The binder covered a stretch of β-sheet and neighbouring loops on the molybdopterin synthase sulfur carrier subunit from an unclassified euryarchaeote. This surface was largely hydrophobic, with charged residues around its rim, an exposed strand edge on one side and a glycine-rich tail on the other.

Target sequence: MRVTVRLMGPYKRAAGIDGDVALDVREPTLGGVLEALAERFPEAGRKLRRSRGKIDPAVWVVLNDAVLRGATPAHAVKDGDRIAFVPIVGGGLR

Starting minibinder, 66 residues: QPEPVNIKNNPRAVRMLARDILPLPEGPDEARQSIRFLEESARELPQLAEPFRAIARLIEEDLRAQ

Modelled complex:
Amino acid sequence: MRVTVRLMGPYKRAAGIDGDVALDVREPTLGGVLEALAERFPEAGRKLRRSRGKIDPAVWVVLNDAVLRGATPAHAVKDGDRIAFVPIVGGGLR
Amino acid sequence: QPEPVNIKNNPRAVRMLARDILPLPEGPDEARQSIRFLEESARELPQLAEPFRAIARLIEEDLRAQ
Repeated sequence: MRVTVRLMGPYKRAAGIDGDVALDVREPTLGGVLEALAERFPEAGRKLRRSRGKIDPAVWVVLNDAVLRGATPAHAVKDGDRIAFVPIVGGGLR
Repeated sequence: QPEPVNIKNNPRAVRMLARDILPLPEGPDEARQSIRFLEESARELPQLAEPFRAIARLIEEDLRAQ
């Protein structure tokens, strides 16, 4: 299944890309998206995942037009979904 | 409870989310960094720009109150 990801700020810089990136995702979840992202952009993936399988709480996950505060890797995604990782918390991007 | 919150054209929902994730900043540098990230995000996701700018204004007001 295929999704579109937008990386912003430090994650965009770590990946060295500008704009959206299409990813082929094996597992239809945010965990699957993060896995595909880390395979393609290892440094960006490391910055987005602070603990094993968990998303950095300093980041909002925007799925289409909705924020998933406290998003978990188990959250379902569909083919054609748009995911953005938005750095929100001013505690720095560690 | 990672529930989706639709923030498009919903400034009240944005304020609620901001209050959940924006404790008092640990200093003015941290507050300014957050404002910068939110303004950048507003430019990159124009369909959600209003919510992001609203959060940035809340942080700015909090910074001035210190």

All structures and effects were computed, with outcomes judged from interface scores rather than experiments.

In the starting model, the binder's short strand paired with the target's edge through a backbone hydrogen bond from V5 to target V67. Binder L17, I21, F52 and I55 gathered around target W60, while binder D20 and E44 formed salt bridges with target R69 and K12, respectively. Each mutant was made from the best design so far, called the parent, and all replacements were in the binder.

The mutant E3→Y/I21→Y was predicted to be tolerated, without benefit, and the parent was kept. Whereas E3 had only grazed the target's edge, Y3 lay against target R69 and hydrogen-bonded to it, including backbone to backbone. Y21 still touched target I88 but exchanged W60 for V89. A gain at one site may have offset a loss at the other.

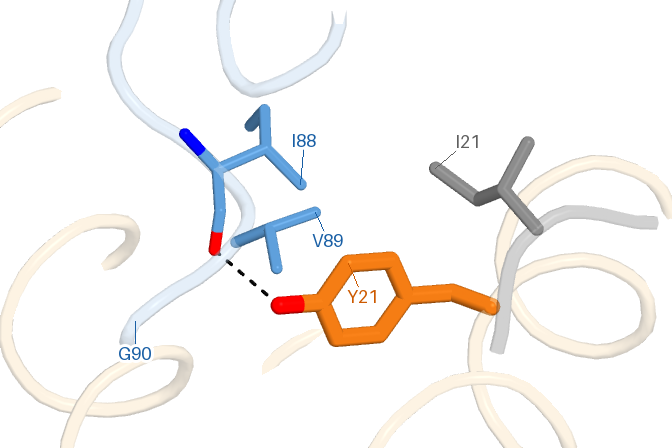
I21→Y near target I88, V89 and G90, with the old binder laid onto the new pose, the old side chain gray, the new one orange and target residues blue. Throughout, dashed lines are the polar contacts of just the one model drawn; the text counts only contacts that most of the models share.

With E30→R, predicted binding was stronger, and this mutant became the parent. The glutamate, in the second helix, had scarcely reached the target's tail, but the longer arginine rested on V89 and G90 there. Binder V5 and M16 also gained contact with target R69, and binder Q47 hydrogen-bonded to target D65. R30 formed no salt bridge, so better packing or removal of the acidic group may explain the gain.

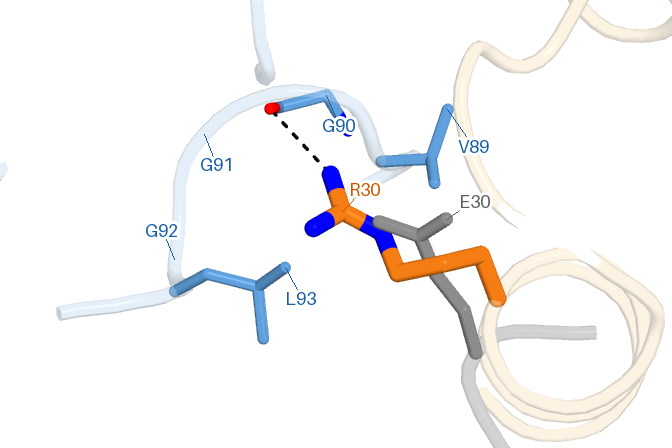
E30→R beside target residues V89 to L93.

P2→L/K8→P was inferior by the score and was dropped. Near the N-terminus, L2 touched target R69 where proline had touched G70. In the loop after the binder's strand, K8 had made a salt bridge with target D65, which the uncharged P8 could not supply. That loss was a plausible cause, although neither replacement was tested alone.

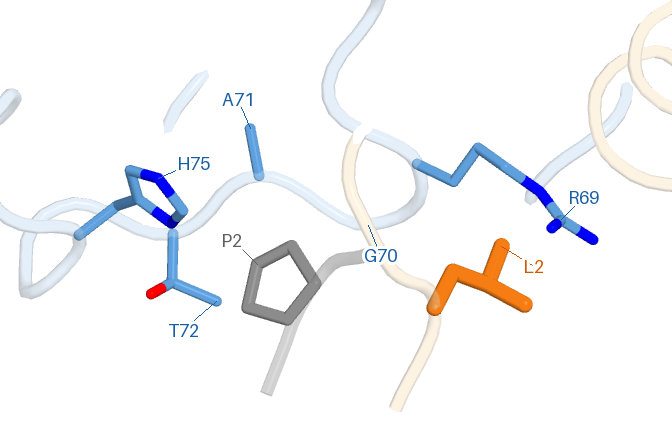
P2→L with target R69, G70, A71, T72 and H75.

P2→T was superior by the score and was carried forward. Proline had leaned only on target G70. Threonine nestled among target L68, G70, A71 and H75 and hydrogen-bonded to the backbone of G70 and T72. Next door, binder E3 gained a backbone hydrogen bond and a salt bridge with target R69. Unlike proline, threonine can donate hydrogen bonds, which probably suited this loop's exposed backbone and helped extend the strand pairing.

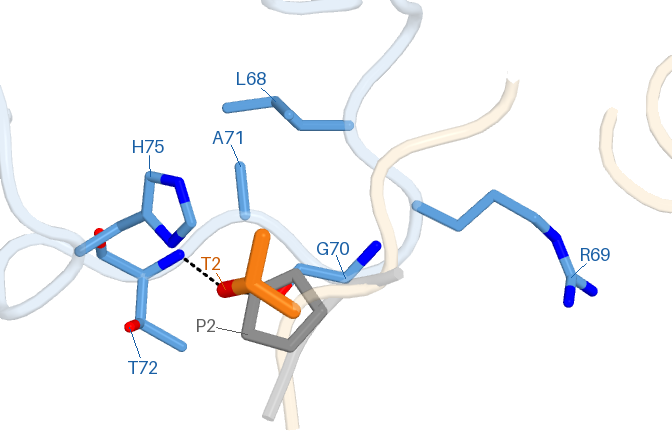
P2→T with target residues L68 to T72 and H75.

Predicted binding was much weaker for E3→K/L48→A, and the parent stayed. K3 lost the salt bridge, packing and backbone bond to target R69, as might be expected when one positive side chain faces another. In the loop after the second helix, A48 touched target V62 where leucine had touched D65. The binder also shifted, rearranging the strand pairing and pulling its T2 off target L68 and G70.

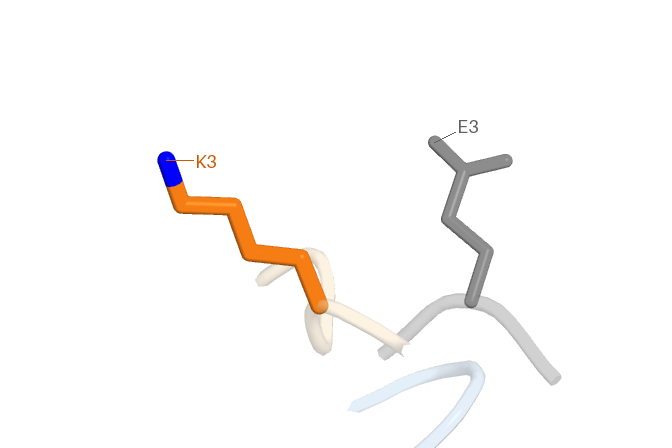
E3→K, with the old binder laid onto the new pose and no target residue close enough to draw.

The pair E3→M/L48→M was predicted to be damaging and was discarded. M3 preserved the backbone bond to target R69 but lost the packing and salt bridge. M48 only brushed target D65, and binder Q47 lost its hold on that aspartate too. Backbone pairing apparently could not make up for the missing contacts at these two sites.

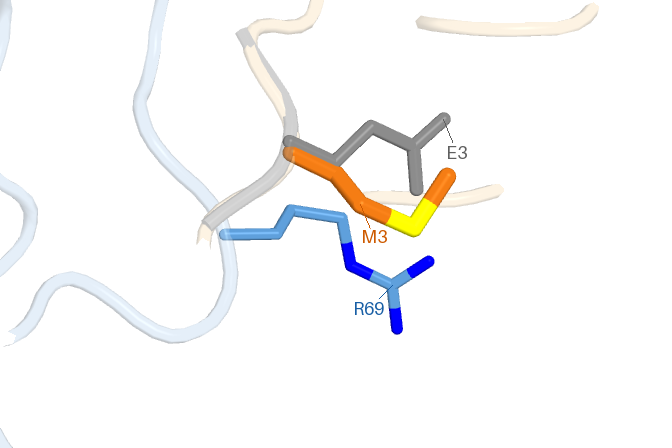
E3→M beside target R69.

V5→K/L38→H was far inferior by the score and was not kept. V5 had paired with target V67 and lain against R69, while L38, in the second helix, had sat just within reach of target W60 and I88. The mutant could not be placed reliably on the target, so its contacts were unknown. Polar groups at these hydrophobic positions may have disturbed either the interface or the binder's fold.

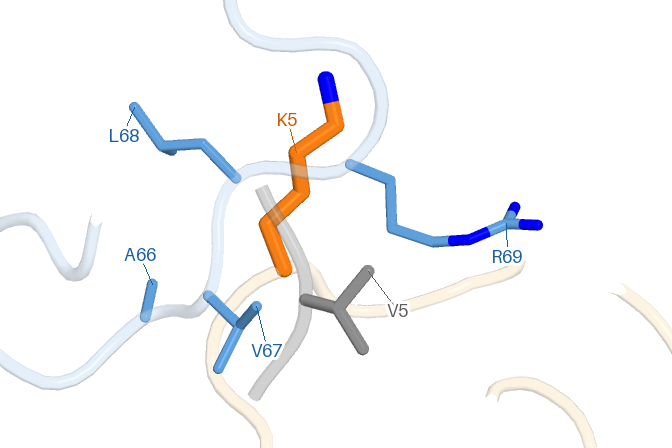
V5→K, with the mutant laid onto the parent's pose beside target residues A66 to R69.

The replacement S34→N made predicted binding much weaker, leaving the parent in place. From the second helix, serine had hydrogen-bonded to the backbone of target I88. Asparagine touched I88 without that bond, and binder L24 and F37 lost contact with target V89 and G90, respectively. Both side chains are polar, but the longer amide probably did not fit where a short hydroxyl could meet the tail's backbone.

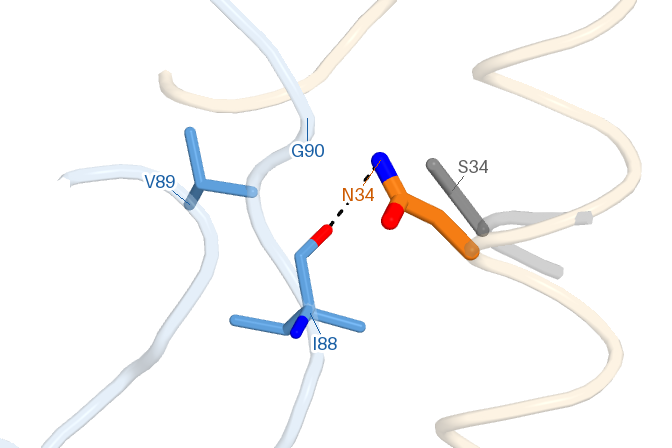
S34→N with target I88, V89 and G90.

Further along that helix, S41→M was predicted to be severely damaging and was rejected. Methionine packed against target M8 and V86, which serine had hardly reached. Yet binder T2 lost its contacts with target T72 and H75, and binder E3 lost its backbone bond to target R69. The added bulk may have levered the distant strand out of position.

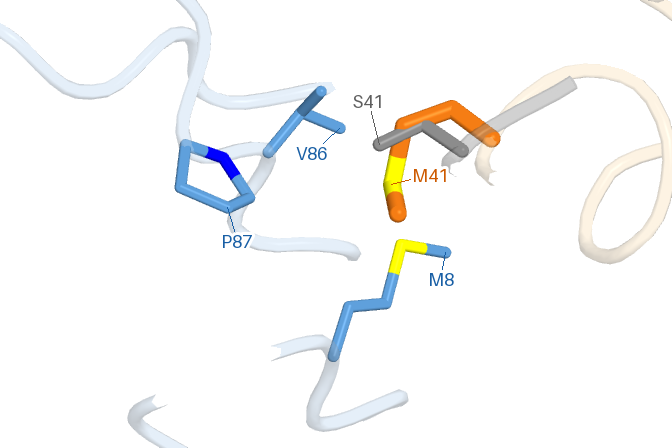
S41→M facing target M8, V86 and P87.

By the score, T2→Y was far inferior to the parent, which was retained. Tyrosine lay against target R69 and G70 but made neither of threonine's hydrogen bonds to the loop, and binder E3 lost its salt bridge with target R69. A hydroxyl at the end of a large ring presumably could not stand in for one close to the backbone.

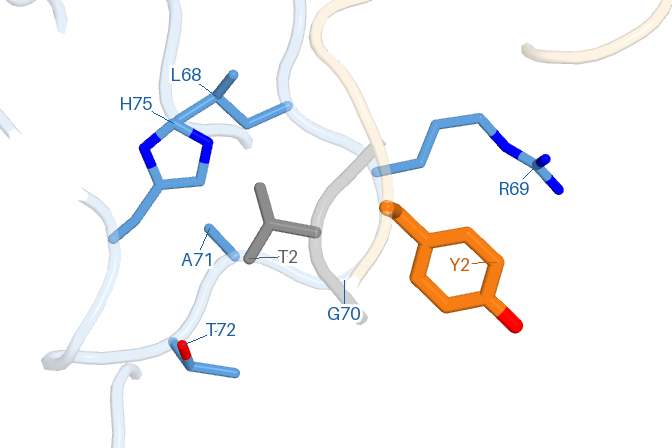
T2→Y with target residues L68 to T72 and H75.

For S41→L, predicted binding was much weaker, and serine was kept. Like methionine, leucine added packing on target M8 and V86 while binder T2 lost contacts, this time with target L68, G70 and A71. Two larger side chains had thus gained locally and lost at a distance, suggesting that this position had little room to spare.

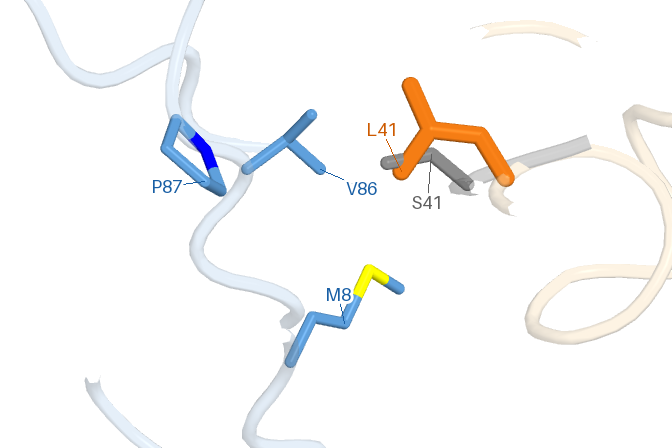
S41→L facing target M8, V86 and P87.

Q1→S/P4→V was predicted to be advantageous and became the parent. S1, like glutamine, only skimmed target R69 and G70, and V4 rested on target L68 as proline had. The contacts therefore did not explain the gain. Valine generally suits a β-strand better than proline, but its contribution could not be separated from that of serine.

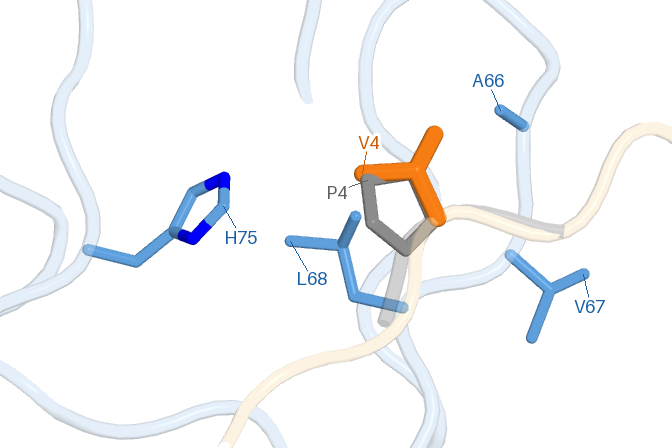
P4→V with target A66, V67, L68 and H75.

The mutant P25→A/F52→L was superior by the score and took over as parent. In a binder loop, A25 came marginally within reach of target V89, where proline had made no lasting contact. In the third helix, L52 gave up phenylalanine's packing on target V86 and only grazed W60. These contacts offered no clear reason for the improvement, which may have arisen within the binder itself.

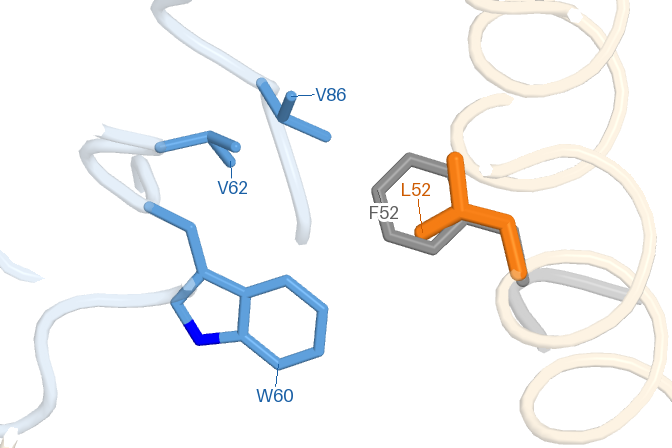
F52→L with target W60, V62 and V86.

Q47→K left predicted binding about the same and was not adopted. The loop glutamine had touched and hydrogen-bonded to target D65. Lysine lost those contacts and sat near target R82, another positive charge. That this cost so little suggested that the glutamine's bond was dispensable.

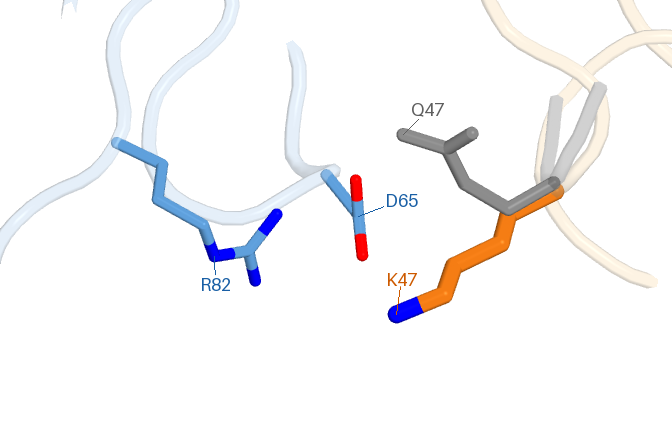
Q47→K with target D65 and R82.

R30→Q was predicted to be tolerated, and the parent stayed unchanged. By this stage arginine made only glancing contact with target G91 and G92, and glutamine did likewise with V89 and G90. The earlier gain here may therefore have owed more to removing glutamate than to adding a positive charge.

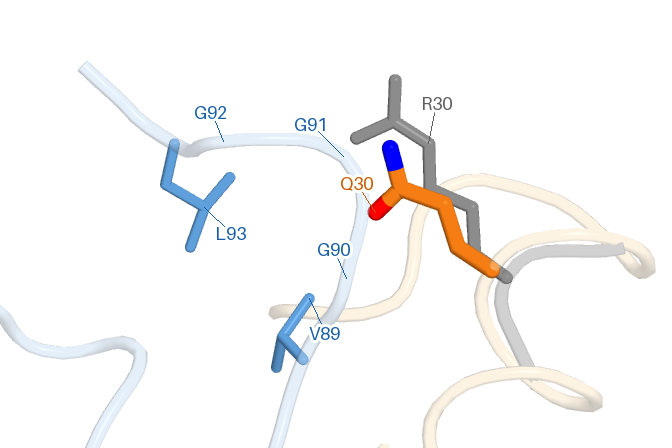
R30→Q beside target residues V89 to L93.

The score was essentially unchanged by I35→V, which was not carried forward. Neither side chain made lasting contact with the target from this position in the second helix, consistent with a conservative change outside the interface.

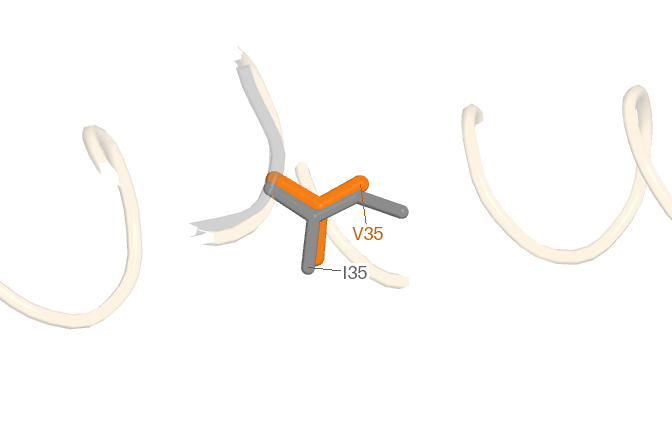
I35→V, with no target residue close enough to draw.

V4→W/I7→W was predicted to be highly damaging and was discarded. W4 reached beyond target L68 to L63, A66 and H75. W7 kept target V67, added W60 and V62, and hydrogen-bonded to the backbone of D65. However, binder E3, L45 and Q47 lost their packing on target R69, A84 and D65, respectively. The large rings seemed to gain their contacts at the expense of the overall fit.

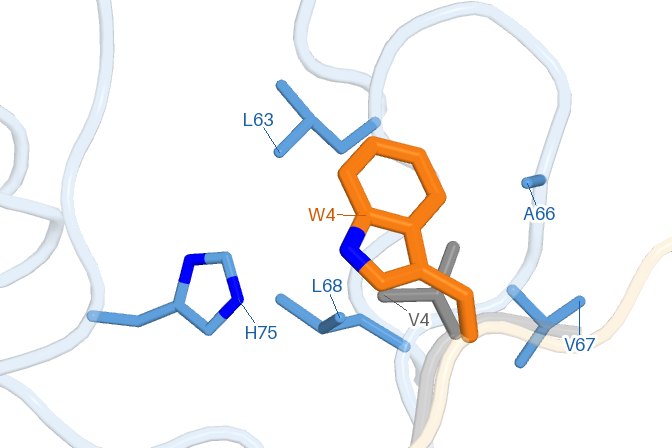
V4→W with target L63, A66, V67, L68 and H75.

V4→I/F37→L was level with the parent by the score and was not adopted. Isoleucine, β-branched like valine, kept the contact with target L68. In the second helix, L37 held on to target P87 and V89 but lacked phenylalanine's reach to P10 and G90. In this pairing, at least, the aromatic ring appeared unnecessary.

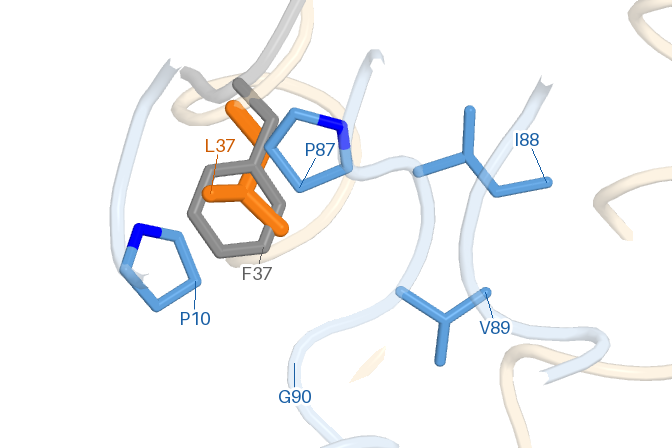
F37→L with target P10 and residues P87 to G90.

The best design overall carried Q1→S/P2→T/P4→V/P25→A/E30→R/F52→L. Its predicted binding was much stronger than that of the starting design, and its interface was modelled with confidence.

Final sequence: STEVVNIKNNPRAVRMLARDILPLAEGPDRARQSIRFLEESARELPQLAEPLRAIARLIEEDLRAQ

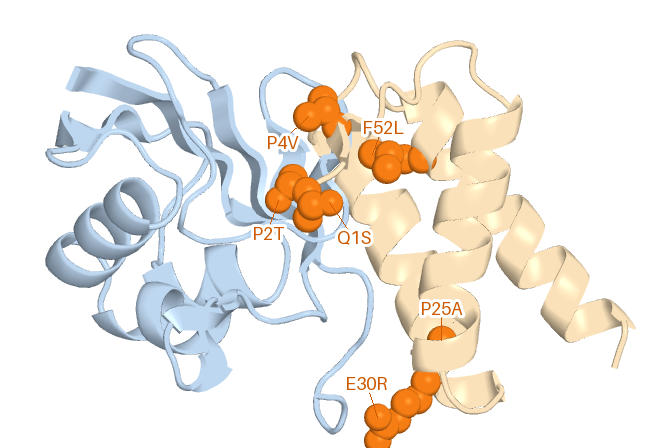
The whole final complex, with the target pale blue, the binder pale orange and the side chains that differ from the start as orange spheres.

The predictions favored a binder that paired a short strand with target V67 and R69. Its tip was best served by a small hydrogen-bonding residue, T2, against the target's G70 loop. The strand then ran through acidic E3 into modest β-branched residues at positions 4 and 5, followed by I7. Binder L17, I21 and I55 gave target W60 a hydrophobic cover, although their individual worth was not tested. Around the rim, charges were complementary: binder E3 and D20 met target R69, binder K8 met target D65, and binder E44 met target R6 and K12.

Along the second helix, the predictions favored arginine or glutamine at position 30, a short hydroxyl at 34 to bond with the backbone of the target's tail, a hydrophobic residue at 37 and a small one at 41. They argued against bulk at positions 2 and 41 and asparagine at 34. Less directly, because the replacements came in pairs, they also argued against giving up the E3 or K8 salt bridges, making positions 5 and 38 polar, or placing tryptophans at 4 and 7. Extra local packing was not rewarded when it loosened the binder's hold elsewhere.